# Mutating a minibinder against a Mesorhizobium nucleotidyltransferase domain protein

Target, a nucleotidyltransferase domain-containing protein from Mesorhizobium: MFPPMHVPPAMRLRVPAEIKPLIDEIRVRLNPDSIWLFGSRARGDHRPDSDWDILVALPDDSEADLLDPLIGWSIQHDVGIPATILSTTSSALAASWDSRNTIAYDIARNGRRLDV

Starting minibinder, 63 residues: NEEEREKKIKEIIQAYLEVFRRMGNKPTPKQIEELRKALKAADDSELRTFYRKLIYMMNLYPR

Folding the sequences together gives this model.
Amino acid sequence: MFPPMHVPPAMRLRVPAEIKPLIDEIRVRLNPDSIWLFGSRARGDHRPDSDWDILVALPDDSEADLLDPLIGWSIQHDVGIPATILSTTSSALAASWDSRNTIAYDIARNGRRLDV
Amino acid sequence: NEEEREKKIKEIIQAYLEVFRRMGNKPTPKQIEELRKALKAADDSELRTFYRKLIYMMNLYPR
């Protein structure tokens, strides 16, 4: 299992054009270390109307209020692109990377890191 | 109906509080006020989507 900071090129993905406005707003509002696509769109088994599942890893020294899940919800609502946007810290993501039944575990196996 | 919607809103508030508890933190009164405003303005689909998001967030902080 590769650590989140040293992902192979096959796990990296250019930001899909249809979600670029969403990713741009995430960068402005959250200043992330990394942004990850997970779920059905990362696996390639999605329906055309599937939500975009996105995990945002923030710098460990970020203000704790940036982890408020209402921020991610507001971003997708304001942009008008249905998405599940989750925030954590980079160290919390790394700590959960090998923990079964976590989103980090799914990302480690099937996720894609977006090149921003 | 309004009674079912209020029940859902209460469930979402409890899930929101649980996310913060797992993070070792507590939302401020301002954060709770903003949450209540957003939930009152949301339609039923938005409420279900937000609840699903909170469940995913809990999985990031399993303790």

The site on the target combined a helical surface, including P69, L70 and W73, with strand residues such as T84 and L86 and the helical residue I103. The acidic D51, D53, D65 and D68 lay in and around it.

In the starting model, binder Y16 and F20 in helix 1 rested against target D68 and P69, and binder A38 in helix 2 met target L70. Helix 3 ran across the site from target H77 to I103. Each design below was made from, and compared with, the baseline, meaning the best design up to that point. All structures and outcomes were computed, with no affinity measurements behind them.

## 1. Q31R

Q31R gave a predicted loss of affinity and was not kept. Binder Q31, in helix 2, had only grazed target D65 and D68, whereas the arginine formed a salt bridge with D68. New contacts appeared elsewhere, but binder Y16 lost target P69 and binder K53 lost target W73. An exposed charge pair competes with water and may have been worth less than the packing it disturbed.

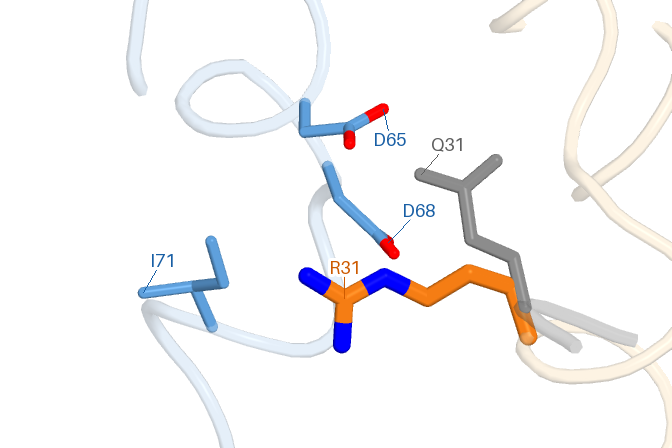
Q31R near target D65, D68 and I71, with the old side chain in gray, the new one in orange and target residues in blue. Here and below, any dashes link polar atoms that lie close in one sampled model; the text goes by what most predictions agree on, which may be fewer bonds.

## 2. A38D

A38D was expected to reduce affinity, and the baseline stood. The binder's alanine had nestled against target L70; aspartate made only glancing contact with L70 and S74. A carboxylate is costly to strip of water, and a leucine probably offered it nothing in return.

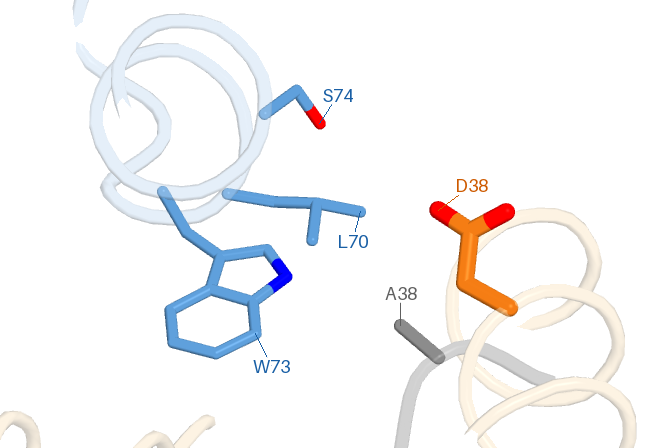
A38D with target L70, W73 and S74.

## 3. Y61H

Y61H left predicted affinity about the same and was not adopted. In the loop after binder helix 3, tyrosine had brushed target S87, and histidine brushed target T88. A few hydrophobic contacts appeared elsewhere, but neither ring was firmly engaged, which may explain the tolerance.

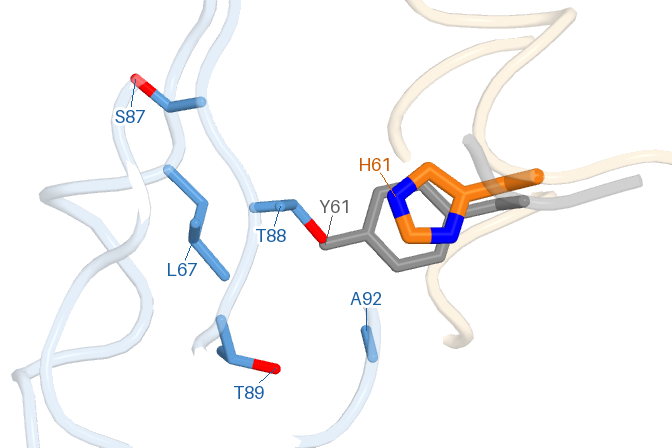
Y61H with target L67, S87, T88, T89 and A92.

## 4. Q31Y + Y56V

Q31Y + Y56V brought a large predicted loss and was discarded. Binder Q31 had been peripheral, while binder Y56, in helix 3, had lain against target T84. The mutant could not be placed reliably on the target. Either the added bulk at 31 or the missing ring at 56 could have been responsible.

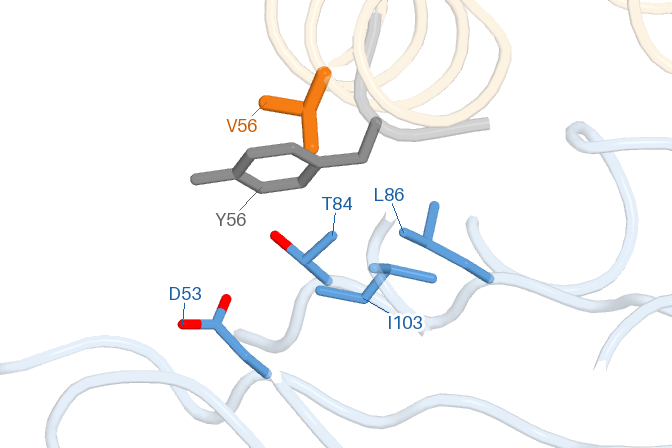
Y56V with target D53, T84, L86 and I103.

## 5. E34R

Predicted affinity was essentially unchanged by E34R, so the baseline remained. The glutamate in binder helix 2 had skimmed target L70, and the arginine formed a salt bridge with target D68. As in design 1, pairing a charge with this aspartate brought no computed benefit.

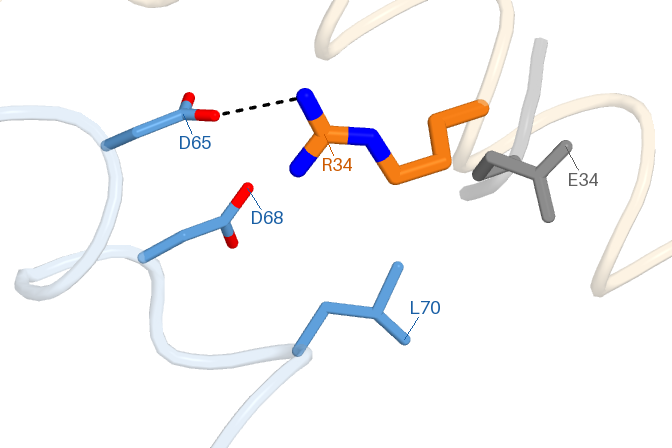
E34R with target D65, D68 and L70.

## 6. N25M + E46S

N25M + E46S produced a predicted gain and became the baseline. Binder N25, in a loop, had lacked a consistent partner, whereas methionine reached target A64. In binder helix 3, E46 had hydrogen-bonded to target H77; the smaller serine sat against target W73 instead.

Binder L39 also met W73, while binder K53 moved from that ring to target P69 and hydrogen-bonded to its backbone. Both the new hydrophobic contact and the rearrangement around the tryptophan could have helped, and this design did not separate them.

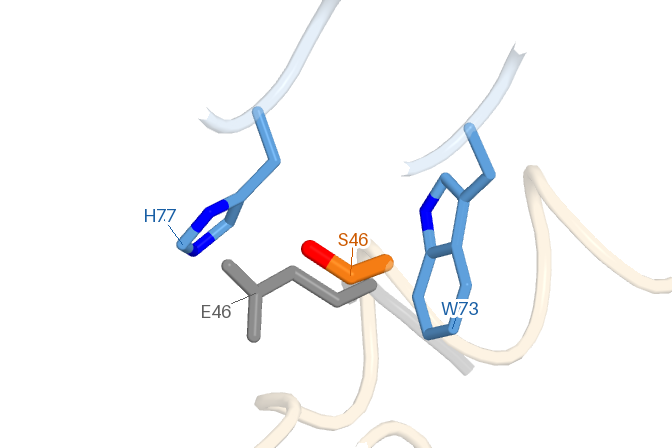
E46S with target W73 and H77.

## 7. A38L

A38L was expected to reduce affinity and was set aside. Binder A38 now touched target W73, and leucine contacted both W73 and L70. However, binder L39 and A42 lost W73, and binder F50 lost target P69. The larger side chain seemed to wedge its neighbours away. Together with A38D, this suggested that position 38 suited a small, nonpolar residue.

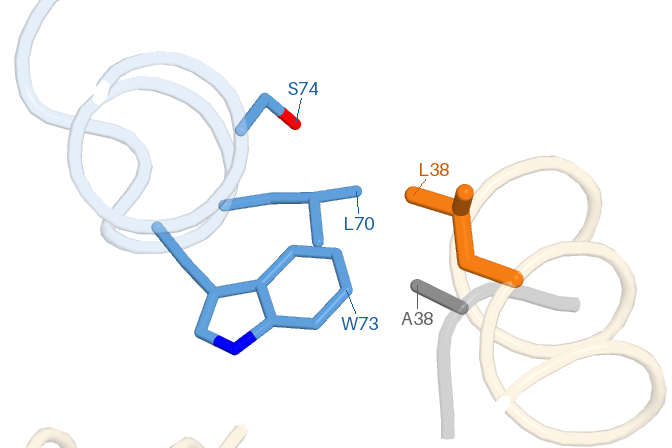
A38L with target L70, W73 and S74.

## 8. L54A

A large predicted loss followed L54A, which was dropped. Binder L54, in helix 3, had covered target P69, and with alanine there the model found no dependable binding arrangement. Proline's ring is a good nonpolar partner for leucine, and a methyl group probably fell short of it. The leucine may also have supported the binder's own fold.

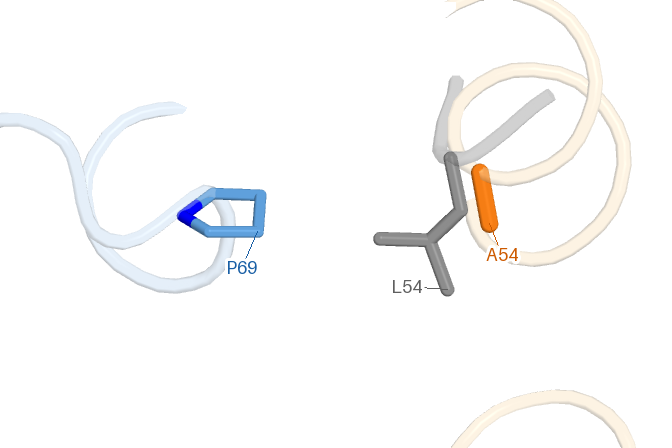
L54A beside target P69, with the variant laid onto the earlier design's pose.

## 9. T49Q

T49Q was expected to enhance affinity and was carried forward. The threonine in binder helix 3 had made only faint contact with target D51 and T84. Glutamine, longer and able both to donate and to accept hydrogen bonds, bonded to target W73 and Q76.

The binder also shifted: its S46 gained a hydrogen bond to target H77 and its K53 a salt bridge to target D51. Binder M23 left target L67, and binder L39 and A42 left target W73. The benefit may therefore have come from the new placement as well as the amide.

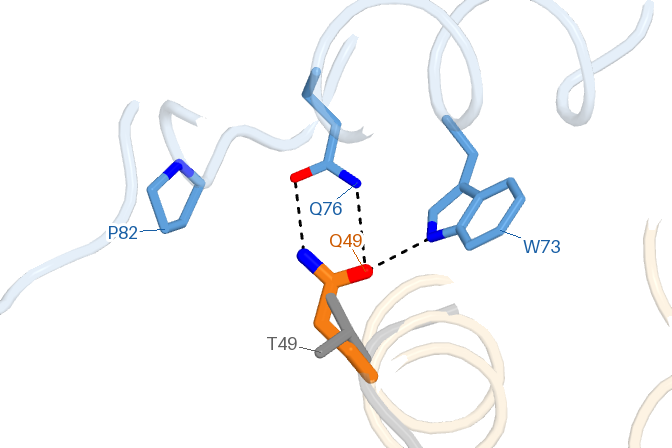
T49Q with target W73, Q76 and P82, the old binder laid onto the new pose.

## 10. M25A

M25A resulted in a predicted loss, so methionine stayed. In this baseline, binder M25 lay against target L67, whereas alanine held no lasting contact. The links from binder S46 to target H77 and from binder K53 to target D51 also disappeared, although binder L60 and Y61 gained contacts. A long hydrophobic side chain appeared useful here, suggesting that N25M had contributed in design 6.

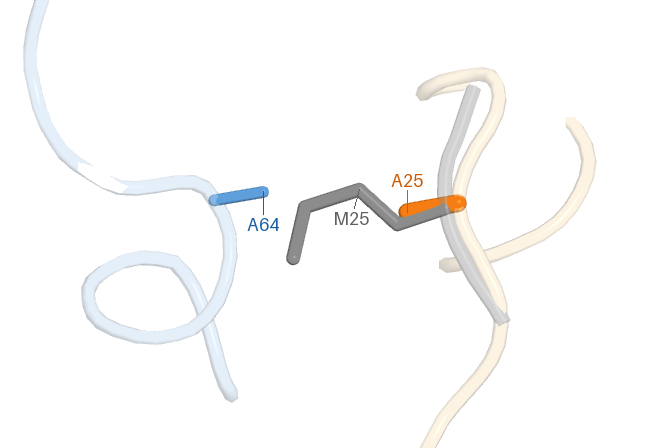
M25A near target A64, with the old binder laid onto the new pose.

## 11. F20N + Y61H

F20N + Y61H was expected to reduce affinity sharply and was rejected. Binder F20 had rested on target D68 and P69, while binder Y61 had no regular partner. No trustworthy complex emerged for the mutant. Since Y61H alone had been neutral on an earlier baseline, exchanging the phenyl ring for a small polar amide was the likelier cause, although F20N was not tested alone.

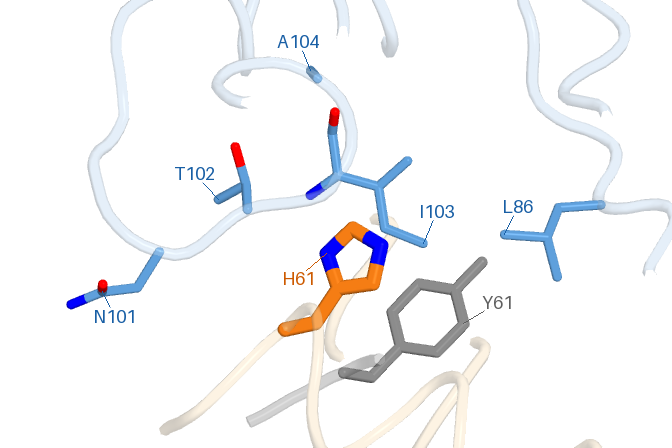
Y61H with target L86, N101, T102, I103 and A104.

## 12. Y56H

Y56H made no appreciable difference to predicted affinity and was not retained. Histidine preserved the binder tyrosine's contacts with target D53 and T84 and added a hydrogen bond to D53. A smaller ring evidently served, and the new bond may only have replaced one to water.

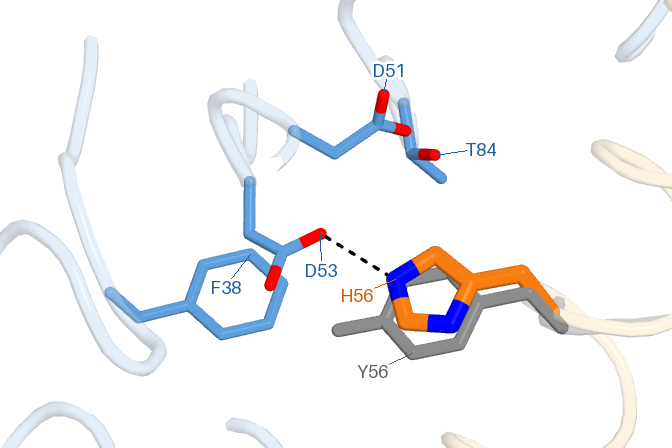
Y56H with target F38, D51, D53 and T84.

## 13. M57W

With M57W, predicted affinity stayed roughly level, and the baseline was unchanged. The methionine in binder helix 3 had bridged target P69 and L86; tryptophan did the same and also reached target I85. There seemed to be room for a larger hydrophobic group but little reward for it.

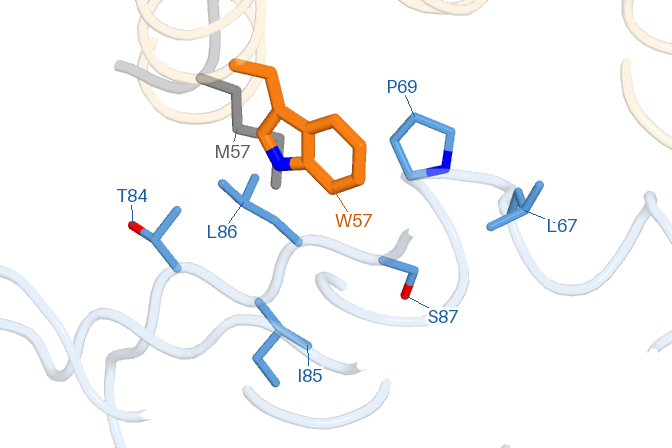
M57W with target L67, P69, T84, I85, L86 and S87.

## 14. L60D

L60D caused a large predicted loss and went no further. Binder L60, near the end of helix 3, had fitted against target L86 and I103. The mutant adopted a different pose, with the new aspartate close to target D53. Removing a hydrophobic anchor and bringing like charges together probably both counted against it.

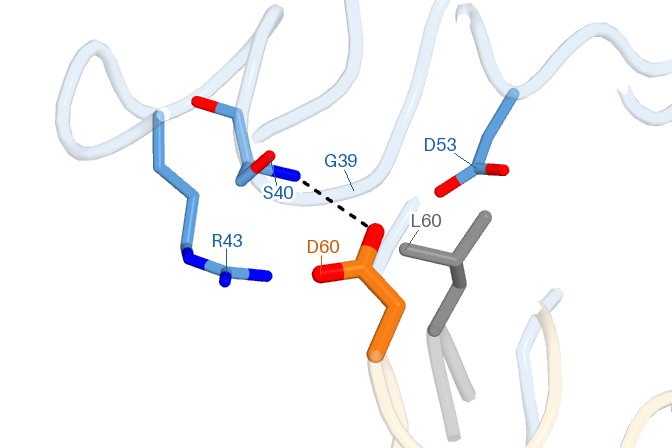
L60D with target G39, S40, R43 and D53, the old binder laid onto the new pose.

## 15. M23F + F50L

The pair M23F + F50L was expected to reduce affinity greatly and was not kept. In binder helix 1, M23 had lightly touched target L67, and phenylalanine lightly touched target S87 instead. In binder helix 3, F50 had spanned target L70 and W73, but leucine retained only W73. Poorer coverage of this hydrophobic patch was a plausible cause, though an effect of M23F could not be excluded.

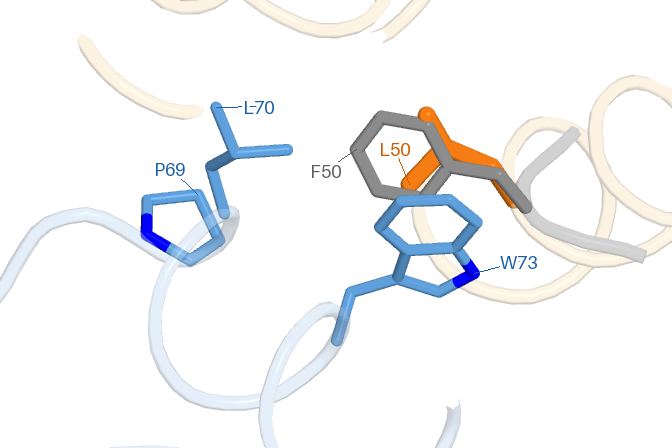
F50L with target P69, L70 and W73.

## 16. Y16T + A38V

Y16T + A38V led to a large predicted loss, leaving the baseline in place. Binder Y16 had hydrogen-bonded to target D68 and lain against D68 and P69; the shorter threonine kept only P69. Valine at binder position 38 engaged target L70 more fully than alanine had. The binder shifted, and its S46 lost the hydrogen bond to target H77. Both the missing tyrosine and the added bulk at 38 may have contributed.

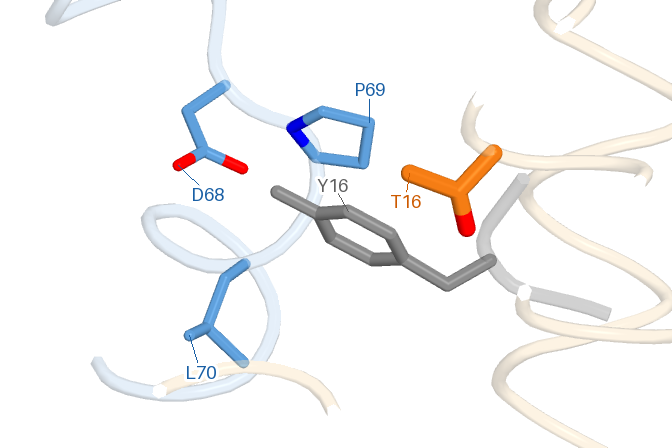
Y16T with target D68, P69 and L70.

## 17. K53A

K53A yielded a predicted gain and was adopted. The lysine in binder helix 3 had formed a salt bridge with target D51 and leaned on target A83 and T84. Alanine merely grazed target T84, I85 and L86, and the hydrogen bonds from binder S46 to target H77 and from binder Q49 to target W73 were lost.

In exchange, binder M23 settled on target L67, and binder A38 and L39 on target W73. Removing the long, charged side chain may have let the hydrophobic surfaces meet more closely.

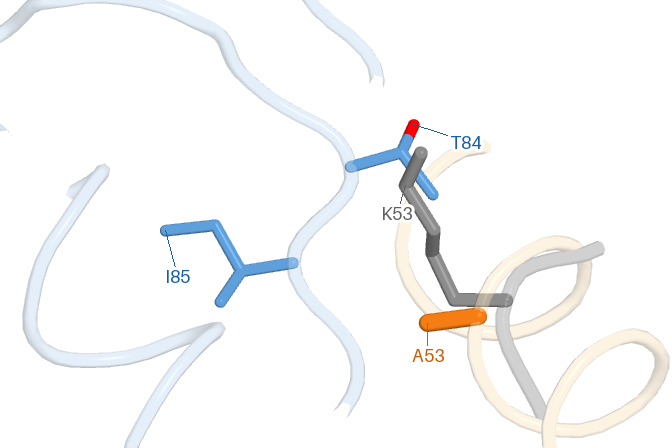
K53A with target T84 and I85, the old binder laid onto the new pose.

## What the target wants from a binder

The best design carried N25M + E46S + T49Q + K53A. It had a confidently modelled interface and showed a large predicted gain over the start.

Final sequence: NEEEREKKIKEIIQAYLEVFRRMGMKPTPKQIEELRKALKAADDSSLRQFYRALIYMMNLYPR

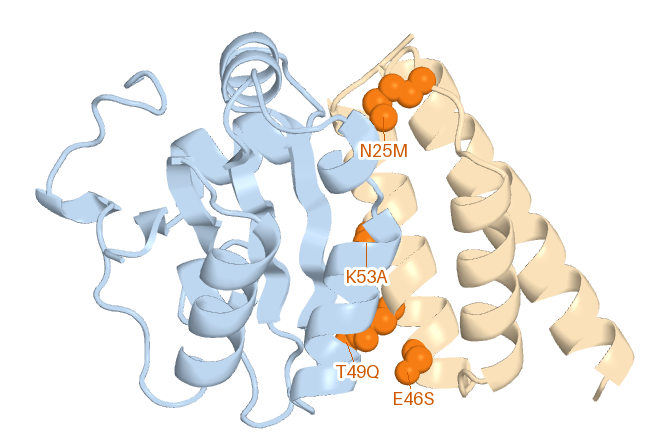
The final complex, with the target in pale blue, the binder in pale orange and side chains that differ from the start as orange spheres.

The predictions favored close hydrophobic coverage of target P69, L70 and W73. Binder Y16, F20, F50 and L54 carried this patch, with Y16 also hydrogen-bonding to target D68. The case for leucine at 54 was direct, whereas that for the aromatic rings rested on paired mutations. A second anchor, binder L60, lay against target T88, I103 and A104 in the final model. Between the two, binder position 56 accepted tyrosine or histidine, and 57 methionine or tryptophan.

Around these anchors, the models preferred a long hydrophobic residue at binder position 25, alanine at 38 and 53, and glutamine at 49, within hydrogen-bonding reach of target Q76. Serine at 46 fitted beside target W73, though its contribution was never isolated.

The predictions argued against shrinking the anchors, adding bulk at binder position 38, and placing aspartate at 38 or 60. The target's acidic residues were no general invitation to add positive charge. Binder R52 did pair with target D51 and D53 in the final model, but new salt bridges to target D68 brought no predicted gain, and one to D51 was given up as predicted affinity rose.